Target, a resolvase/invertase-type recombinase catalytic domain-containing protein from Gammaproteobacteria: MKYKGYVSSREFGGMSIPVPAQNSCIREYVSQKNGTFILPNLESSFDNCFHQLFEALNVLHEGDMIVMYSLTMLPDGIKLETFIDKCKQKKIGLAFVLENISISKNFSKILDELESYKLSKLELNLDEWKLLVEQYY
Starting binder, a nanobody of 116 residues: EVQLVESGGGLVQAGGSLRLSCAASGSILSRSAMGWYRQAPGKQRVVVASILRSGSTYYSNSVKGRFTISRDNAKNTVYLQMNSLKPEDTAVYYCWLLYLLRYMYWGQGTQVTVSS

The two are predicted to dock like this:
């Protein structure tokens, strides 16, 4: 089973994790699964760019996996839904080291986990969330 | 542009019931998580109940068993059924909606007052 790494220099989930640390974590995860690790290409630092994430789908085959540090590294909005649909179509799984989640079938679980994550952050930061969204829109 | 309009608030005696409604402009509920938060005078805002696009629900401990969140995607409306109301439930209740895991919307709130 091949695991294509995905790493990014941008913040995700309120975290700023150095690319070498992300790479070490995902390599160790794949080693513990006795998988074949495929080195990631570094994602663009431009906001909302997921070119390397989508490119990973082009180099993988049915039964292979994309592995990344956290589910919060995924895009949001239409890009997320497009990415999930392509994973379903190509039967490529997703693994998230921080959350200890590995999905090859029921991709709706990823959407539930992301919604739950966002809602837990909303509960902790409700006033900040409301203020930020009002200013941004 | 999405707008949320709450209704159903008011004055009710302890032990009574109210049903809050939140109507969203646009046909977006099938791709959204939704819910309610409340804020009593001088208190922090707290989340009351949430419903995920999958239908999974979450309730704060203070309302679990008394409040029920539901949605009607065809009417583009989310509901909060509040039973066995207590004076400590007195607050402004705000509907919120998280569309596509990215766009957060909320209403202007509706007052719920529970008298003893």
């Amino acid at each position: 089973m091949k695991y294509k790494g995905y790493v990014s220099s941008r913040e995700f989930g309120g975290m700023s994790i150095p690319v070498p640390a992300q790479n070490s974590c995902i390599r160790e995860y794949v080693s513990q699964k006795n998988g074949t690790f495929i080195l990631p290409n570094l994602e663009s630092s431009f906001d909302n760019c997921f070119h390397q994430l989508f490119e990973a789908l082009n180099v993988l085959h049915e039964g292979d996996m994309i592995v990344m540090y956290s589910l919060t590294m995924l895009p949001d909005g239409i890009k997320l839904e497009t990415f999930i649909d392509k994973c379903k179509q190509k039967k490529i799984g997703l693994a998230f080291v921080l959350e200890n989640i590995s999905i090859s079938k029921n991709f709706s679980k990823i959407l539930d986990e992301l919604e739950s994550y966002k809602l837990s952050k909303l509960e902790l930061n409700l006033d900040e969330w409301k203020l930020l969204v009002e200013q941004y829109y | 542009e999405v707008q949320l309009v709450e209704s159903g608030g008011g004055l009710v005696q302890a032990g009574g019931s109210l049903r809050l409604s939140c109507a969203a402009s646009g046909s977006i509920l099938s791709r959204s998580a939704m819910g309610w938060y409340r804020q009593a005078p001088g208190k922090q805002r707290v989340v009351v109940a949430s419903i995920l696009r999958s239908g999974s629900t979450y309730y704060s401990n203070s309302v679990k068993g008394r409040f029920t969140i539901s949605r009607d995607n065809a009417k583009n409306t989310v509901y909060l059924q509040m039973n066995s109301l207590k004076p400590e439930d007195t607050a402004v209740y705000y509907c919120w909606l998280l569309y596509l895991l990215r766009y957060m919307y909320w209403g202007q709130g509706t007052q719920v007052t529970v008298s003893s």

Residues are numbered sequentially along each chain shown. All structures and binding effects here are computed by a model, not measured in a laboratory.

The target's site is mostly helical, with loop residues Asp76, Gly77 and Tyr137 at its edges. It mixes leucines (80, 111, 114, 119, 122 and 126) with acids (Glu81, Asp112, Glu115, Glu123 and Asp127). In the starting model, the binder meets the acids with arginines: Arg31 pairs with Glu81, Arg53 with Glu81 and Glu115, Arg45 with Asp127, and Arg102 with Asp76. Its CDR3 supplies most of the greasy contact, through Trp96, Leu98, Leu100, Leu101 and Met104. This design is the first baseline; each mutant is built on the baseline of the moment and replaces it only if it ranks better.

The mutant p.Ala33Glu/Arg53Asn/Trp96Ile/Arg102Thr ranks far worse, and the baseline stays. In the baseline, Ala33 (CDR1) packs against the target's Glu115, Arg53 (CDR2) pairs with Glu81 and Glu115, Trp96 covers Leu119 and Leu122, and Arg102 pairs with Asp76. The model finds no reliable pose for the mutant. A likely contributor is charge, since two arginines disappear and a new acid arrives beside Glu115, but the four replacements cannot be separated.

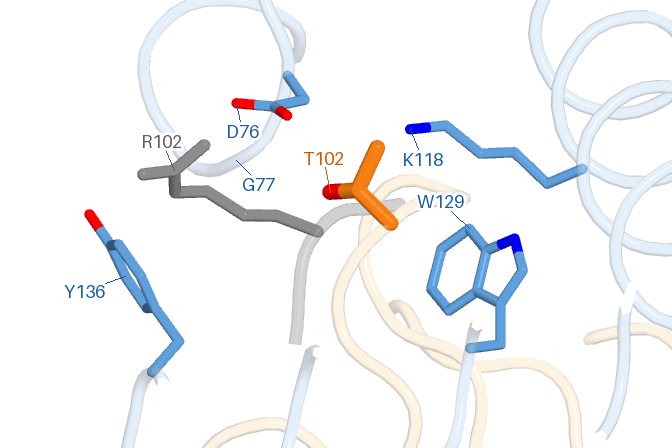
Close-up of p.Arg102Thr laid onto the earlier design's pose, with the old side chain gray, the new one orange, and the target's Asp76, Gly77, Lys118, Trp129 and Tyr136 blue. Throughout, dashed lines are the polar contacts of just the one model drawn; the text counts only contacts that most of the models share.

In p.Arg53Gln, a single CDR2 residue changes, and the mutant scores far below the baseline, which is kept. Arg53 forms salt bridges with the target's Glu81 and Glu115, packs on Glu115, and makes a hydrogen bond to it through its own backbone. With glutamine, the complex is no longer placed with confidence. Glutamine is polar but uncharged, so the loss of positive charge between two acids probably matters here.

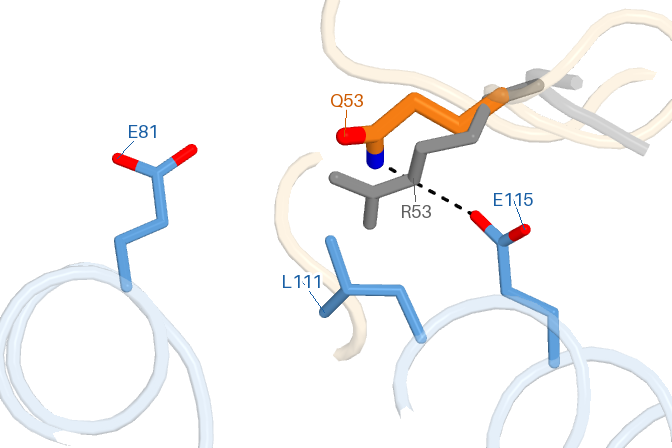
Close-up of p.Arg53Gln with the target's Glu81, Leu111 and Glu115.

Next comes p.Leu100Phe, in CDR3. It ranks far worse, so the baseline is unchanged. Leu100 packs on the target's Gly77, Ile78 and Glu81, and its backbone hydrogen-bonds with that of Gly77. The mutant has no dependable pose in which to trace these contacts. Phenylalanine is also hydrophobic but bulkier, so the space around this residue may be too tight for it.

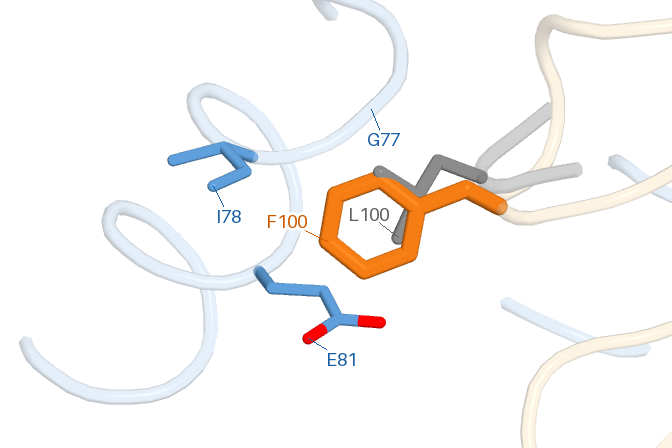
Close-up of p.Leu100Phe with the target's Gly77, Ile78 and Glu81.

The mutant p.Arg31Lys/Ser54Arg/Tyr103Phe/Met104Tyr ranks worse, and the baseline carries on. Before the change, Arg31 (CDR1) pairs with Glu81, Ser54 (CDR2) hydrogen-bonds to Asp112, Tyr103 only grazes Tyr137, and Met104 packs on Leu122, Trp129 and Val133. The prediction for the mutant is too uncertain to show which contacts survive. No single replacement can be blamed, and the charge at position 31 is at least preserved.

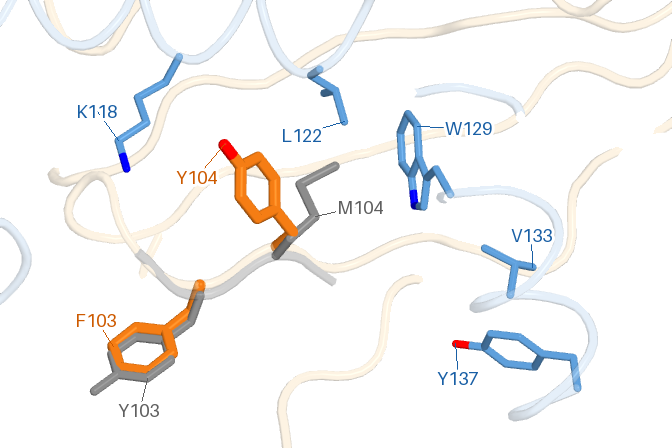
Close-up of p.Tyr103Phe and p.Met104Tyr with the target's Lys118, Leu122, Trp129, Val133 and Tyr137.

With p.Arg53Glu/Tyr58Asn/Leu100Phe/Tyr103Ser, the score falls far below the baseline, which stands. Arg53 and Leu100 hold the contacts already described, whereas Tyr58 and Tyr103 make only light contact with the target's Glu123 and Tyr137. The mutant's pose is unreliable. Glutamate at 53 would set a negative charge near Glu81 and Glu115, a plausible source of repulsion, though p.Leu100Phe is already far worse by itself.

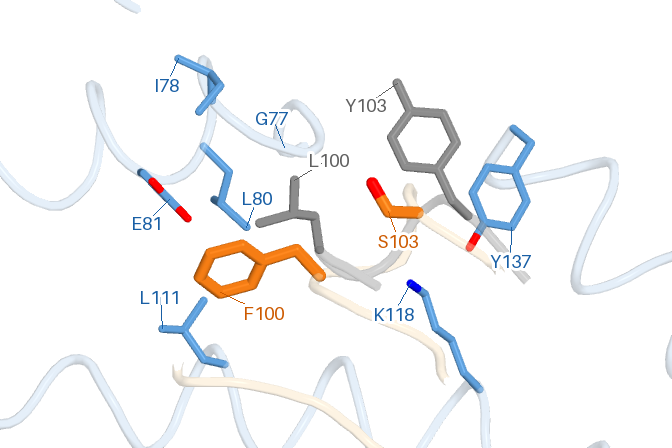
Close-up of p.Leu100Phe and p.Tyr103Ser with the target's Gly77, Ile78, Leu80, Glu81, Leu111, Lys118 and Tyr137.

The mutant p.Trp96Met ranks better and becomes the new baseline. Trp96, in CDR3, packs on the target's Leu119 and Leu122; Met96 touches the same two leucines more lightly, while the binder's Tyr37 now packs on Leu122. Methionine is smaller and more flexible than tryptophan yet still hydrophobic, which may let the neighbouring side chains settle better against the leucines.

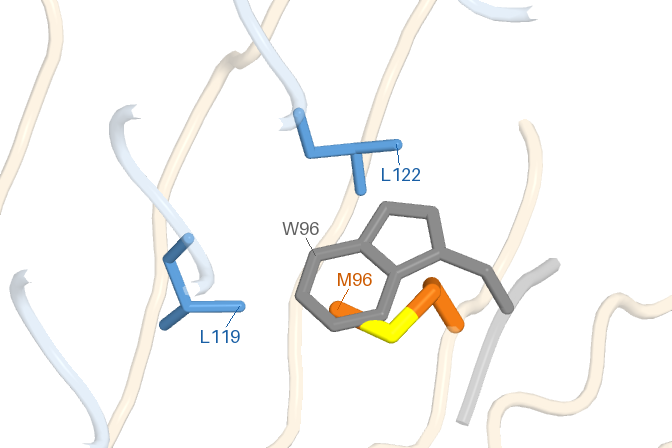
Close-up of p.Trp96Met with the target's Leu119 and Leu122.

On this baseline, p.Ser54Asn ranks far worse and is not carried forward. Ser54 hydrogen-bonds to the target's Asp112, and the mutant yields no trustworthy pose. Asparagine is also polar and able to hydrogen-bond, so the contacts do not explain so large a drop.

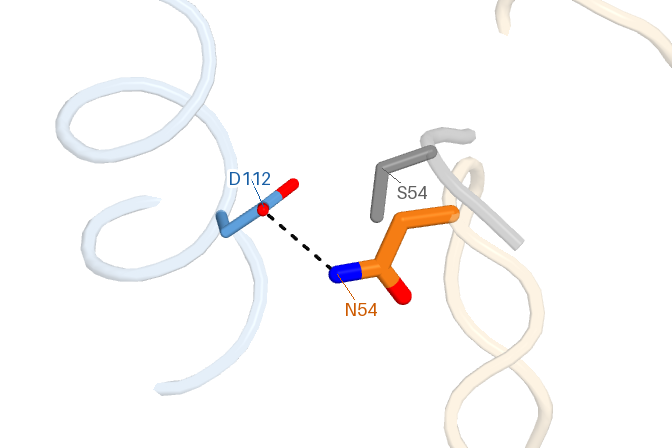
Close-up of p.Ser54Asn with the target's Asp112.

The mutant p.Ser32Gly/Met96Gln/Leu100Val/Tyr103Gln scores far below the baseline, which remains in place. Ser32 (CDR1) lightly touches Glu115, Met96 lies near Leu119 and Leu122, Leu100 packs on Gly77, Ile78 and Glu81, and Tyr103 packs on Tyr137. None of these can be followed into the mutant, whose pose is uncertain. Three of the four replacements trim or polarize hydrophobic or aromatic side chains, which may weaken the greasy contact, but their shares are unknown.

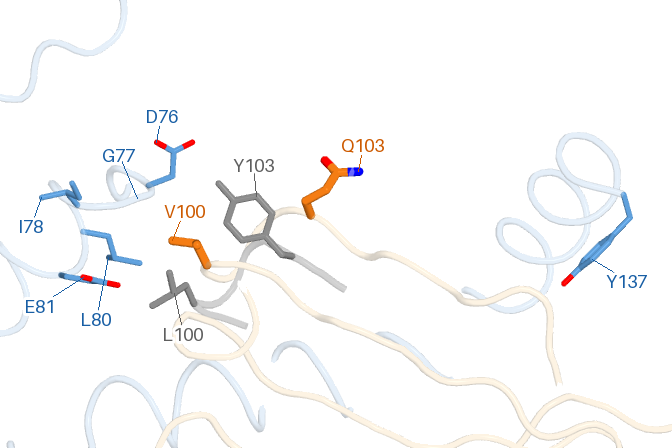
Close-up of p.Leu100Val and p.Tyr103Gln with the target's Asp76, Gly77, Ile78, Leu80, Glu81 and Tyr137.

Position 54 returns in p.Ser54Tyr, which ranks about level with the baseline, so the baseline stays. The hydrogen bond from Ser54 to Asp112 gives way to packing of Tyr54 on the target's Ser108, Leu111 and Asp112. The wider aromatic contact perhaps offsets the lost hydrogen bond.

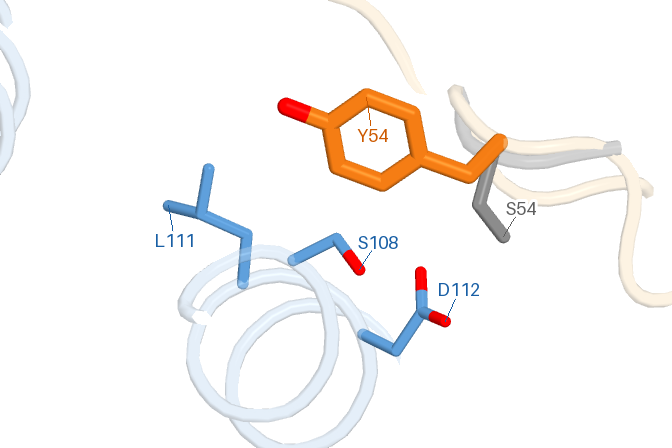
Close-up of p.Ser54Tyr with the target's Ser108, Leu111 and Asp112.

The mutant p.Ser32Gly ranks worse, leaving the baseline as it is. Residue 32 touches Glu115 only lightly before and after. Elsewhere, Arg31 gains a salt bridge with Glu81 and Leu98 packs on Leu119, so the listed contacts do not account for the decline. Glycine's extra backbone freedom is one possible cause.

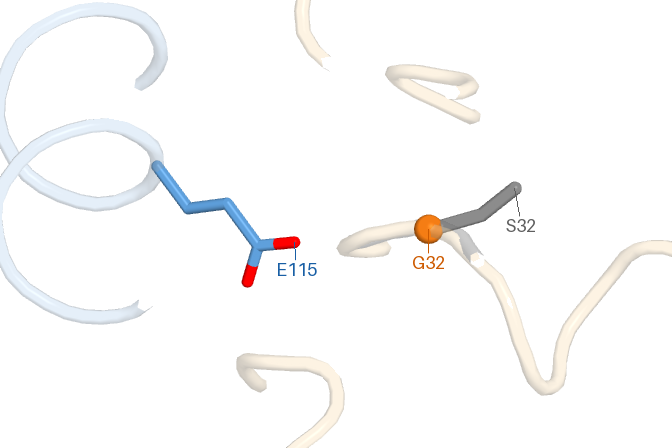
Close-up of p.Ser32Gly with the target's Glu115.

In p.Met104Tyr, a CDR3 methionine becomes tyrosine; the mutant scores above the baseline and takes its place. Met104 packs on the target's Leu122 and Trp129, whereas Tyr104 keeps only Leu122. Arg31 now pairs with Glu81, which may help to offset the lost contact. The same replacement sat in an earlier, poorer group, but there it had three companions and Trp96 beside it.

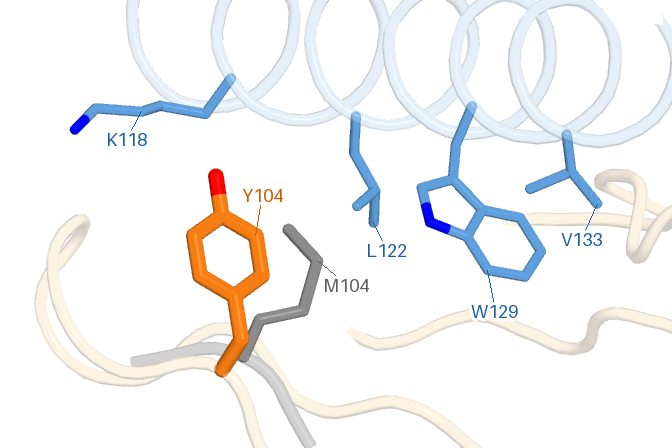
Close-up of p.Met104Tyr with the target's Lys118, Leu122, Trp129 and Val133.

The mutant p.Leu29Phe/Arg31Lys/Ser56Lys/Met96Trp ranks worse, and the baseline holds. Residue 29 has no steady contact either way, Lys31 only grazes Glu81 where Arg31 had a salt bridge, and Lys56 loses the light touch Ser56 had on Asp112. Trp96 packs on the target's Leu119 and Trp129 instead of Leu122. Tyr58 gains a hydrogen bond to Ser116, but Arg53 no longer packs on Glu115, nor Trp106 on Leu122. Tryptophan's bulk may disturb these neighbours, though the group hides each share.

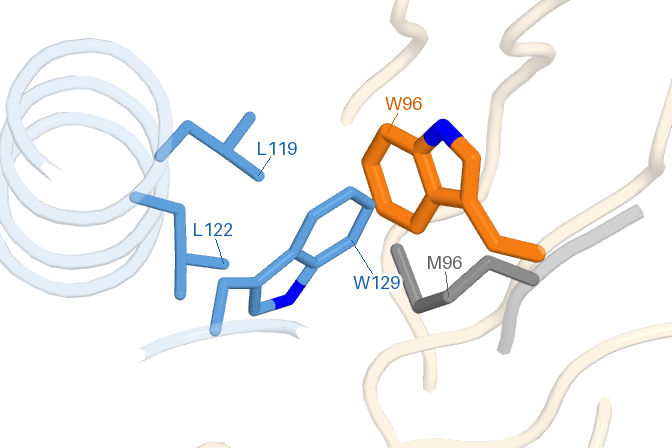
Close-up of p.Met96Trp with the target's Leu119, Leu122 and Trp129.

Taken singly, p.Arg31Lys ranks about the same, and the baseline is retained. The salt bridge from Arg31 to Glu81 fades to a light touch from Lys31, while the binder's Arg102 now packs on Gly77. Since lysine keeps the positive charge, some attraction to Glu81 may persist.

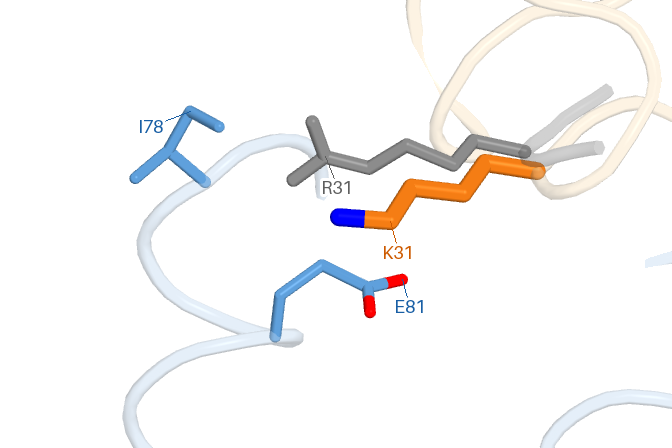
Close-up of p.Arg31Lys with the target's Ile78 and Glu81.

The mutant p.Tyr58His also scores level with the baseline, which again stays. Neither side chain at this CDR2 position has a steady contact with the target, which fits the lack of effect; the one gain is Arg102 packing on Gly77.

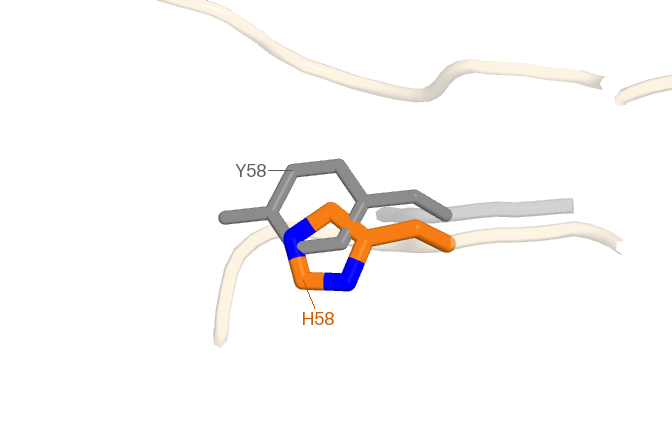
Close-up of p.Tyr58His, with no target residue close enough to be drawn.

The mutant p.Ser50Arg/Ser56Lys/Tyr58His/Arg102Lys ranks better and becomes the baseline. In CDR2, Ser50 and Ser56 only graze Leu119 and Asp112; Arg50 packs on Leu119 and forms a salt bridge with Glu123, and Lys56 forms one with Asp112. His58 still has no steady contact. In CDR3, Lys102 loses the salt bridge to Asp76 but packs on Asp76 and Gly77. Tyr37 also gains a hydrogen bond to Glu123. The new positive charges facing acids are a reasonable explanation, but the gain belongs to the group.

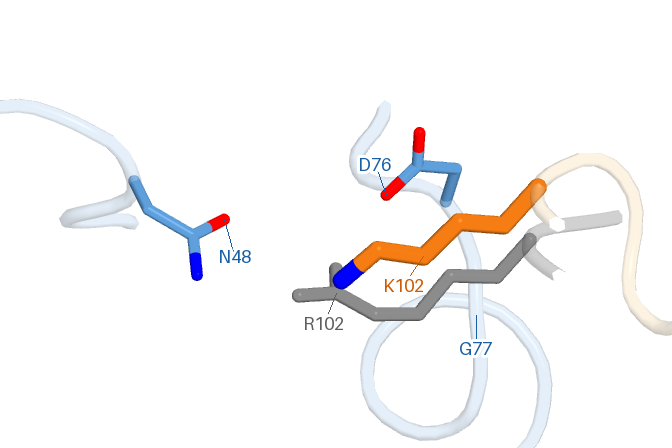
Close-up of p.Arg102Lys with the target's Asn48, Asp76 and Gly77.

This last mutant is the best design overall, and it ranks far better than the starting one: EVQLVESGGGLVQAGGSLRLSCAASGSILSRSAMGWYRQAPGKQRVVVARILRSGKTHYSNSVKGRFTISRDNAKNTVYLQMNSLKPEDTAVYYCMLLYLLKYYYWGQGTQVTVSS

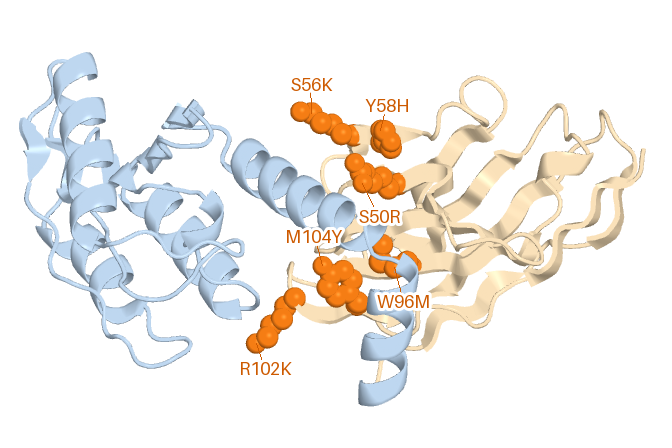
The whole final complex, target pale blue and binder pale orange, with the side chains that differ from the start as orange spheres.

What the predictions favor is a binder that answers this site's acids with positive charge and its leucines with well-sized hydrophobic groups. Arg53 is the clearest anchor: losing its charge to glutamine alone is very costly, and the groups carrying asparagine or glutamate there also fare badly. At 31, lysine serves about as well as arginine. Arginine at 50 and lysine at 56 look useful opposite Glu123 and Asp112, but they are favored only as part of a group, and Lys56 makes no steady contact in another.

Leu100 is best left alone: phenylalanine is far worse by itself, and valine appears only in a failing group. Position 96 prefers methionine to the original tryptophan, and 104 prefers tyrosine once Met96 is present. Position 54 accepts serine or tyrosine but not asparagine, for reasons the contacts leave open. Ser32 is better kept than turned to glycine, while 58 tolerates histidine. Above all, avoid removing positive charge beside Glu81 and Glu115, or adding bulk at Leu100.